Q: Which surface of the target does the binder cover? The target is a Bacteroides type II toxin of the RelE/ParE family, and the binder is a 79-residue minibinder.

Target: MGIIWDYEALDDLEDILCYIEVQFSMKEARLFRQQIVHVTRNLCEFPFLGKVEPLLEDFKEMELRSIPVDRLCKLIYAVMNDNVFIIALWDTRRNPKTLEQESKGRLR

Starting binder: MKTLKEEAAELFDKYINLYVRYILEYDVSKELRKEYRSLKNEFRDLLKSSDPSPASLKTAISSLKFAIERIKEEIKEQQ

The two are predicted to dock like this:
């Protein structure tokens, strides 16, 4: 099963990596990248490992799932056409309504 | 035989796939991040246009080829 990154999800990843590098260190940014690679590889093997995301349950066009990357970040994805589509990375400390609106807006 | 728009779209897909690998496996160059943000925005607009000019498509193809090579060079330097 393949992994496809939505362009805006890729921007989320870059923003988080840049934030970690500046606020903590290059080493911490590398650890976060490794965790992302680990989680996405697990999803290739077990695409339904994440739970249906409660904040996105009313989105009817597709089933949106989430899986933790670390204590403060989770990955939003869908399984479509034998691919895992990475839609967003959420900082779970942010306003859940803002995260919901941003993720749904990406899917149109 | 490919059209210019098809060639540009294929190069853009290649560039994005390479860039994803780059940011997941290597330390991110500030200059390559700026280039990525610029090219992504330009191409999103260009490929959505119903009638992009051949000159714009040729410029985009050239820019993507150079951007792909810059990522490859950066990867080699970090290996």
């Amino acid at each position: 099963m393949g992994i496809i990154w939505d362009y805006e999800a890729l921007d989320d990843l870059e923003d988080i990596l840049c934030y970690i590098e500046v606020q903590f260190s290059m080493k911490e940014a590398r650890l976060f990248r490794q965790q992302i690679v680990h989680v996405t590889r697990n999803l290739c093997e077990f695409p339904f490992l994440g739970k249906v995301e409660p904040l996105l349950e009313d989105f009817k066009e597709m089933e949106l799932r989430s899986i933790p990357v670390d204590r403060l970040c989770k990955l939003i994805y869908a399984v479509m056409n034998d691919n895992v589509f990475i839609i967003a990375l959420w900082d779970t400390r942010r306003n859940p309504k803002t995260l919901e609106q941003e993720s749904k807006g990406r899917l149109r | 035989m490919k059209t210019l728009k098809e060639e540009a779209a294929e190069l853009f897909d290649k560039y994005i796939n390479l860039y994803v690998r780059y940011i997941l496996e290597y330390d991110v160059s500030k200059e390559l991040r700026k280039e990525y943000r610029s090219l992504k925005n330009e191409f999103r607009d260009l490929l959505k246009s119903s009638d992009p000019s051949p000159a714009s498509l040729k410029t985009a193809i050239s820019s993507l080829k150079f951007a792909i090579e810059r990522i490859k060079e950066e990867i080699k330097e970090q290996q």

A: It covers parts of two helices and the edge of a strand. Binder helix 1 lies against target Trp5, Tyr7, Leu10, Leu13, Ile36 and Val37. Helix 2 faces the target's acidic Asp11, Glu14 and Asp15, and the connecting loop meets its Arg30 and Arg33. All structures and binding outcomes here are computed predictions, not laboratory measurements.

Q: In helix 1, binder Phe12 rests on target Tyr7, and Ile23 on target Leu10 and Leu13. Is F12H+I23M tolerated?

A: No, predicted affinity falls, and the model cannot place the binder reliably. A more polar ring or a more flexible side chain may fit these hydrophobic spots poorly. The starting design remains the parent.

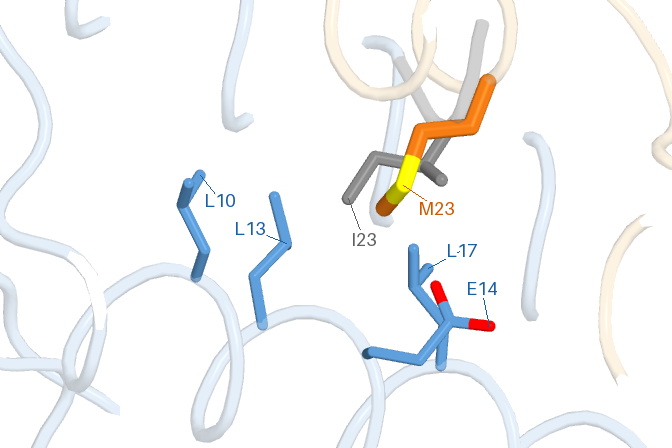
I23M near target Leu10, Leu13, Glu14 and Leu17, with the old side chain gray, the new one orange and target residues blue. In every panel, a dashed line is a polar contact in that particular model; only those that persist from model to model count as bonds in the text.

Q: Binder Ile16 and Lys40 both touch target Tyr7, and Lys40 pairs with target Asp11. Is I16K+K40R worth pursuing?

A: Not for binding, which is predicted to stay about level. Lys16 lies along target Tyr7 and Leu10 and hydrogen-bonds to the Trp5 backbone, while Arg40 keeps lysine's contacts. Lysine's long hydrocarbon stem probably stands in for isoleucine.

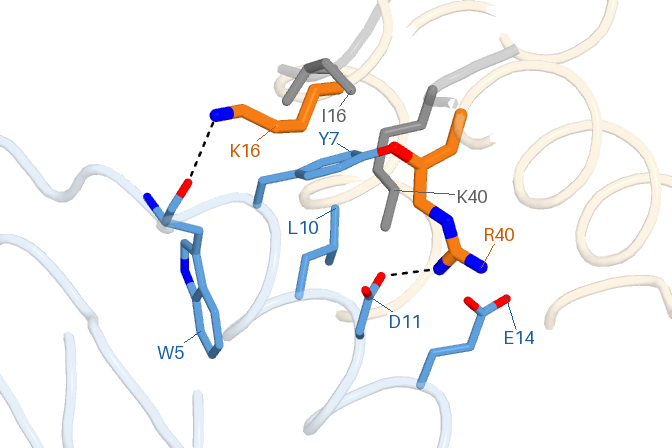
I16K+K40R with target Trp5, Tyr7, Leu10, Asp11 and Glu14.

Q: Binder loop residue Tyr26 grazes target Arg33, and Arg37 in helix 2 forms salt bridges with target Asp11, Glu14 and Asp15. Any penalty from Y26F+R37K?

A: None is predicted, and no bonus either. The Phe26 backbone hydrogen-bonds to target Arg33, while Lys37 finds no lasting partner. Arginine's salt bridges seem dispensable, perhaps because water competes for those charges.

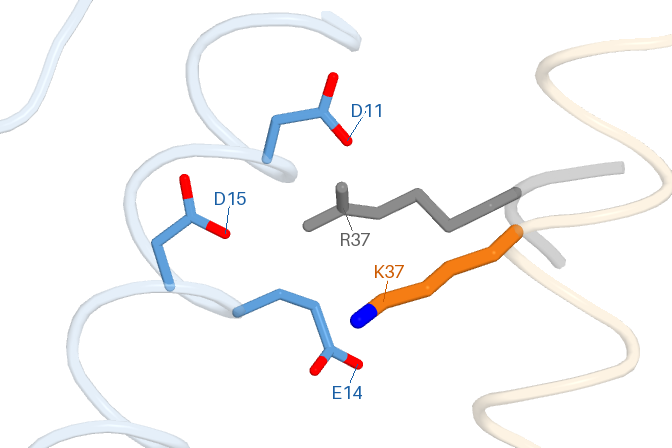
R37K with target Asp11, Glu14 and Asp15.

Q: Binder Tyr19, in helix 1, lies against target Leu10 and hydrogen-bonds to Glu14. How does F12N+Y19K, which also replaces the ring on target Tyr7, change affinity?

A: It probably lowers it. Lys19 still touches Leu10 and forms a salt bridge with Glu14, but Asn12 hardly reaches Tyr7. Lost hydrophobic cover may be the cost, though either mutation could be responsible.

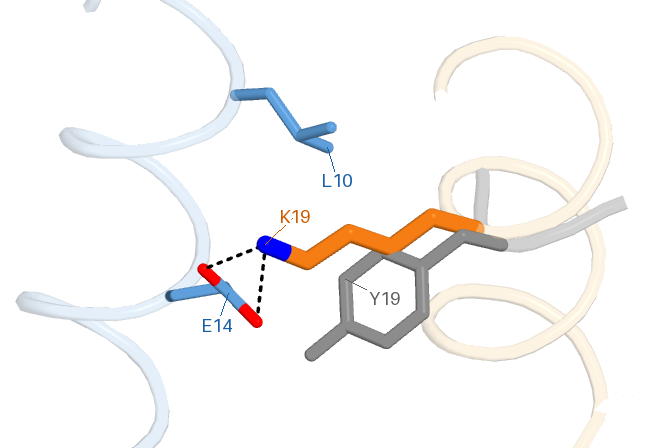
Y19K with target Leu10 and Glu14.

Q: Binder loop residue Asp27 touches target Met26 and pairs with target Arg30 and Arg33. Does I23M+D27F, which also alters the contact with target Leu10 and Leu13, bind more tightly than the parent?

A: No, less tightly in the prediction, and its placement is uncertain. Phenylalanine cannot balance the arginines' charge. However, I23M also appears in an earlier weakened candidate, so it is a suspect too.

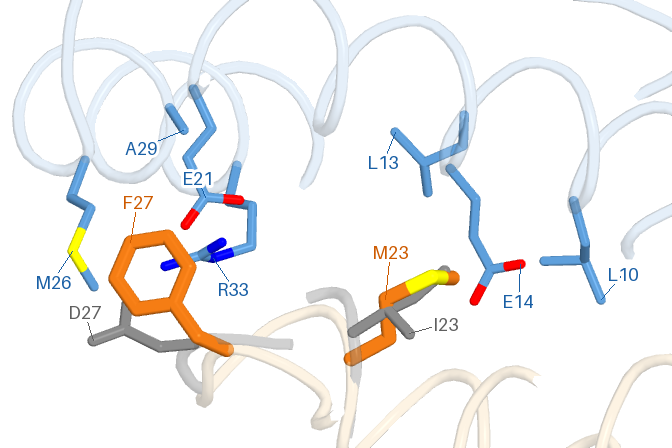
I23M+D27F with target residues including Leu10, Leu13, Met26 and Arg33.

Q: Binder Glu25, ending helix 1, only brushes target Arg33, while Phe12 sits on target Tyr7. Would you say F12L+E25F outperforms the parent?

A: No, predicted binding is on par. Leu12 loses steady contact, Phe25 reaches target Val37, and binder Val20 leaves target Trp5. Gains and losses may cancel, but the ring at position 12 appears replaceable here.

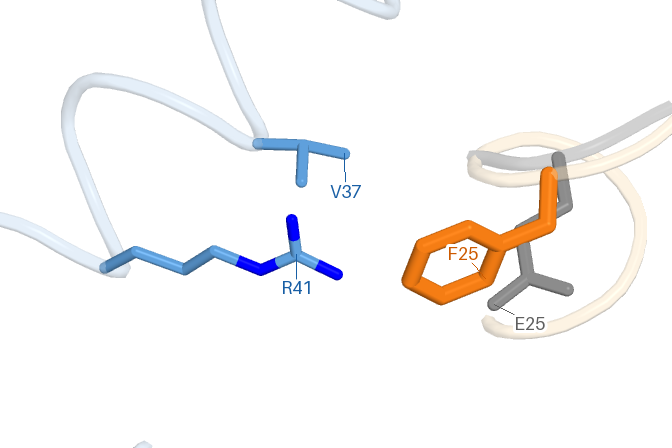
E25F with target Val37 and Arg41.

Q: Binder Arg33, in helix 2, pairs with target Glu14 and Asp15, while Tyr26 skims the target's own Arg33. Is Y26P+R33A tolerated?

A: No, the model predicts lost affinity and settles on no dependable arrangement. Alanine removes a positive charge facing an acidic surface, and proline may distort the loop. Their effects cannot be separated.

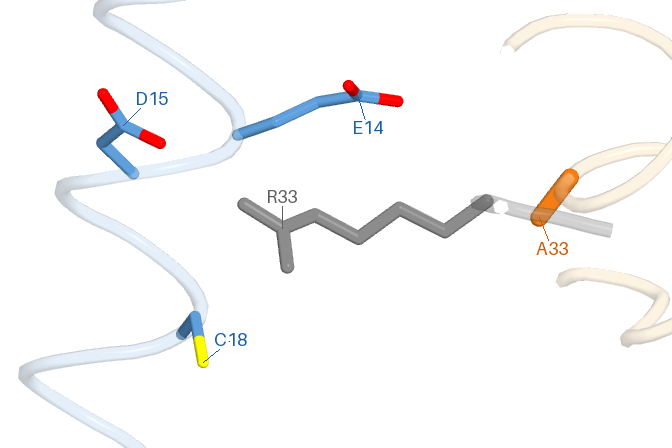
R33A with target Glu14, Asp15 and Cys18.

Q: Is I23W+D27Q worth pursuing? It replaces the isoleucine on target Leu10 and Leu13 and the aspartate beside target Arg30 and Arg33.

A: No, it is predicted to bind far worse, with no trustworthy docking position. Tryptophan may be too bulky for the site, and glutamine lacks the charge for salt bridges.

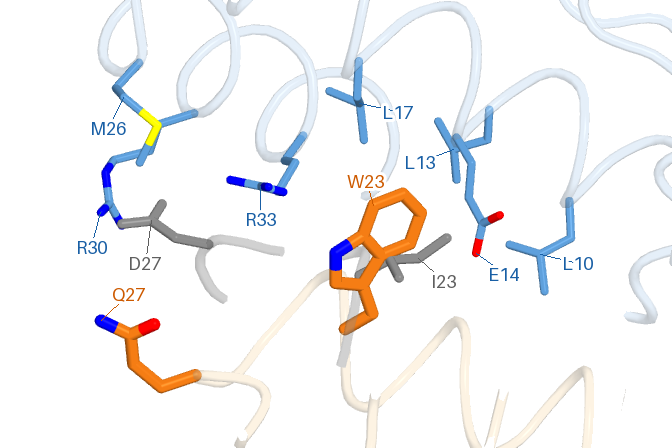
I23W+D27Q with target residues including Leu10, Leu13, Arg30 and Arg33.

Q: Any penalty from Y26K+R37Q, which changes the light touch on target Arg33 and the salt bridges to target Asp11, Glu14 and Asp15?

A: Neither penalty nor bonus is predicted. Lys26 remains peripheral, Gln37 hydrogen-bonds to target Glu14, and binder Asn17 picks up the target's Trp5 backbone. Position 37 apparently does not need a charge.

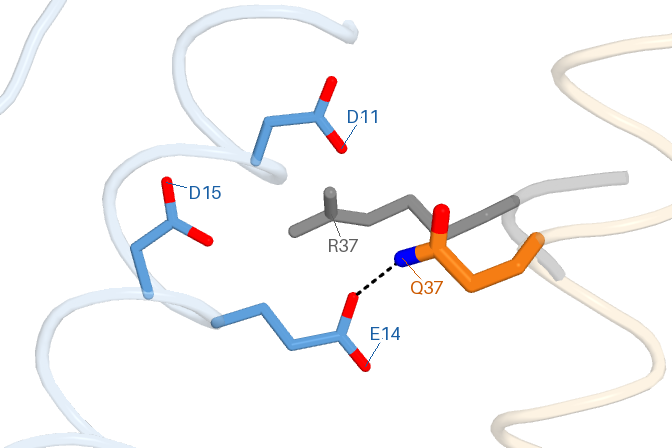
R37Q with target Asp11, Glu14 and Asp15.

Q: In the parent, Asn17 of helix 1 has no stable target contact, while Arg37 engages the acidic patch. How does N17Q+R37K change affinity?

A: It probably raises it, and this candidate becomes the parent. Gln17 nestles against target Ile4 and Trp5 and hydrogen-bonds to the Trp5 backbone, while Lys37 just grazes target Glu14. Glutamine's extra reach toward the strand is a plausible cause, since R37K brings no predicted gain alongside Y26F, but neither mutation is tested alone.

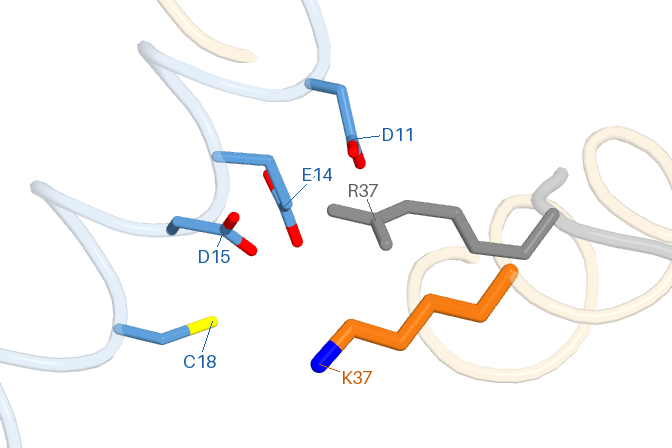
R37K with target Asp11, Glu14, Asp15 and Cys18.

Q: Binder Gln17 now meets that strand, and Lys40 pairs with target Asp11. Does Q17M+K40F bind more tightly than the new parent?

A: No, about as tightly, by prediction. Met17 lets go of the strand, while Phe40 settles on target Leu10 and binder Lys30 touches target Cys18. New packing may offset the lost polar contacts, so Gln17 does not look indispensable.

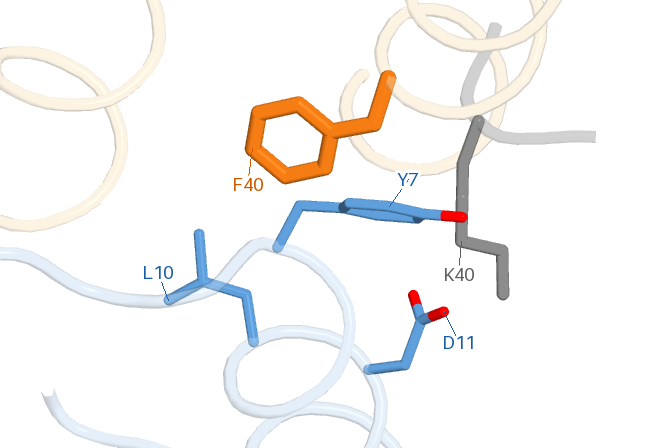
K40F with target Tyr7, Leu10 and Asp11.

Q: In helix 2, binder Lys37 is just within reach of target Glu14, and Arg44 leans on target Tyr7. Does K37R+R44F outperform the parent?

A: No, computed binding is comparable. Arg37 forms a salt bridge with Glu14, and Phe44 takes over the Tyr7 contact. Both positions seem permissive, and Lys37 and Arg44 stay.

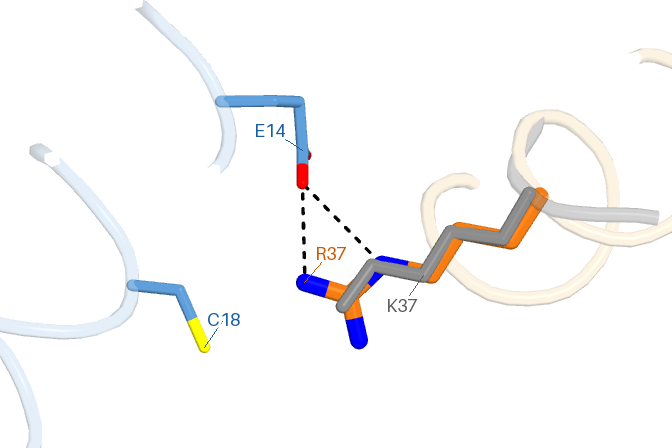
K37R with target Glu14 and Cys18.

Q: Is F12R+Q17L tolerated, given that binder Phe12 covers target Tyr7 and Gln17 meets target Ile4 and Trp5?

A: No, predicted affinity drops sharply, and the binder's position becomes unclear. Leucine cannot make glutamine's hydrogen bond, but neither can the tolerated methionine. That points tentatively to the charge at position 12, or to leucine's branched shape.

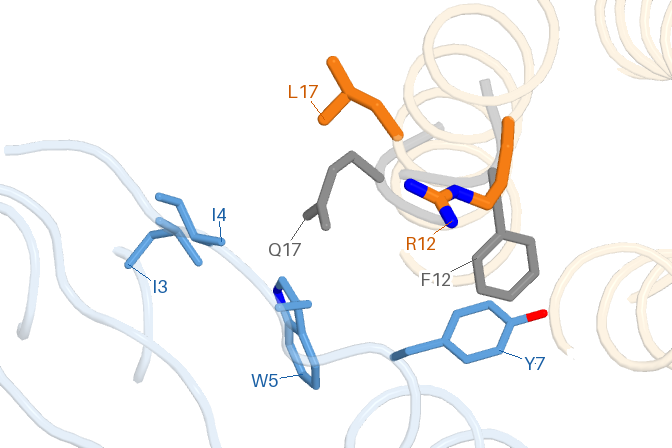
F12R+Q17L with target Ile3, Ile4, Trp5 and Tyr7.

Q: In this parent, Ile16 contacts target Tyr7 and Leu10, and binder Arg33 touches target Cys18 and pairs with Glu14 and Glu21. Is I16R+R33E worth pursuing?

A: No, modelled binding is far worse. Arg16 preserves the packing, but Glu33 makes no sustained contact, and binder Asp27 loses its salt bridge to target Arg30. Since lysine is accepted at position 16 earlier, the likelier cause is repulsion between Glu33 and the target's glutamates.

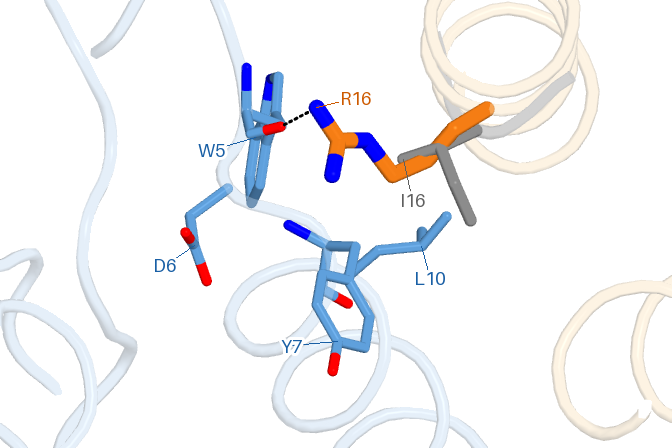
I16R with target Trp5, Asp6, Tyr7 and Leu10.

Q: Binder Tyr19 touches target Leu10 and hydrogen-bonds to Glu14, while Asn41 in helix 2 has no regular partner. Any penalty from Y19N+N41D?

A: None; the prediction is a large bonus, making this the parent. Asn19 keeps only the Leu10 contact, and Asp41 sits near the like charge of target Asp11, so these contacts do not explain the gain. Elsewhere, binder Lys37 pairs with Asp11, Lys40 reaches Leu10, and the Leu24 backbone hydrogen-bonds to target Arg33. A smaller residue at 19 may let the helices seat differently.

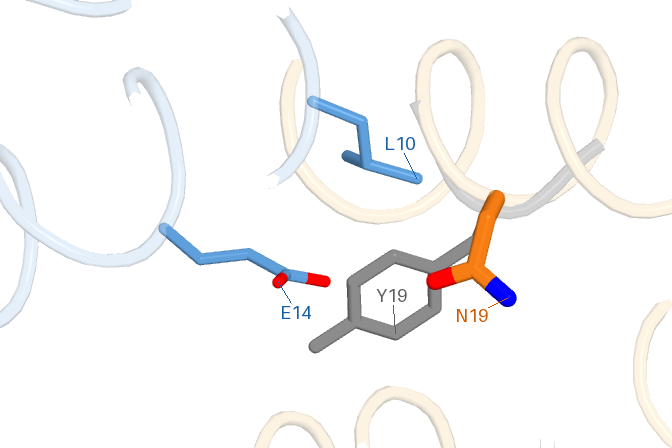
Y19N with target Leu10 and Glu14.

Q: Binder Asn19 rests on target Leu10, and Ser29 in the loop makes no consistent contact. How does N19Y+S29D change affinity?

A: It probably lowers it. Tyr19 regains its hydrogen bond to target Glu14, and Asp29 finds no partner. Meanwhile, binder Lys40 leaves Leu10, and the backbone bonds from Leu24 and Tyr26 to target Arg33 give way to one from Ile23. This supports the idea that asparagine allows better seating, although S29D could contribute.

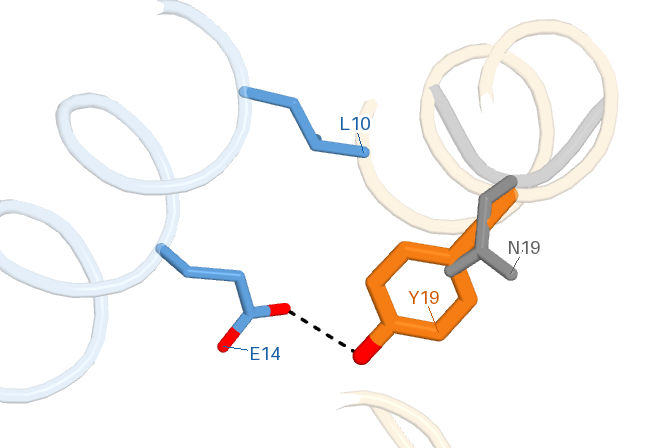
N19Y with target Leu10 and Glu14.

Q: Which design comes out best overall?

A: The one carrying N17Q+Y19N+R37K+N41D. It is predicted to bind far better than the start, with a confidently modelled interface.

Final binder: MKTLKEEAAELFDKYIQLNVRYILEYDVSKELRKEYKSLKDEFRDLLKSSDPSPASLKTAISSLKFAIERIKEEIKEQQ

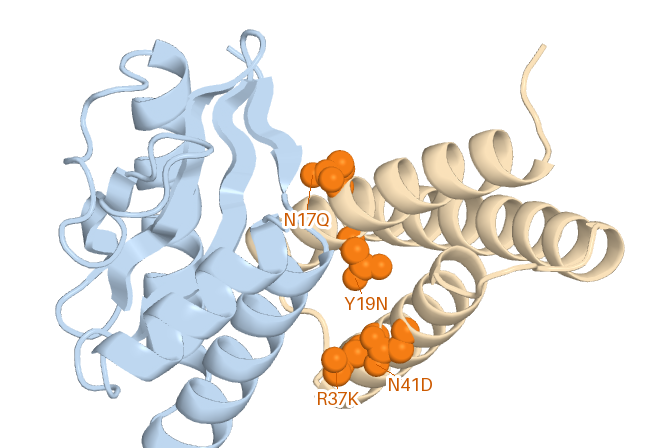
The final complex, with the target pale blue, the binder pale orange and side chains that differ from the start as orange spheres.

Q: What does this target want from a binder?

A: The predictions favor a hydrophobic face on helix 1: binder Phe12 on target Tyr7, Ile16 and Val20 around Leu10, Ile23 on Leu13, and Leu24 against Leu13, Ile36 and Val37. They also favor glutamine at 17, reaching the target's strand, and a small polar asparagine at 19.

Around that face they favor complementary charges, with binder Asp27 meeting target Arg30 and Arg33, and binder Arg33 meeting target Glu21. Binder Lys37 and Lys40 pair with target Asp11 but look replaceable, as does Arg44.

They argue against polar or charged residues at 12, methionine or tryptophan at 23, and removing the charge at 27 or 33, especially reversing it at 33. Because every candidate changes a pair of residues, these single-position lessons remain inferences.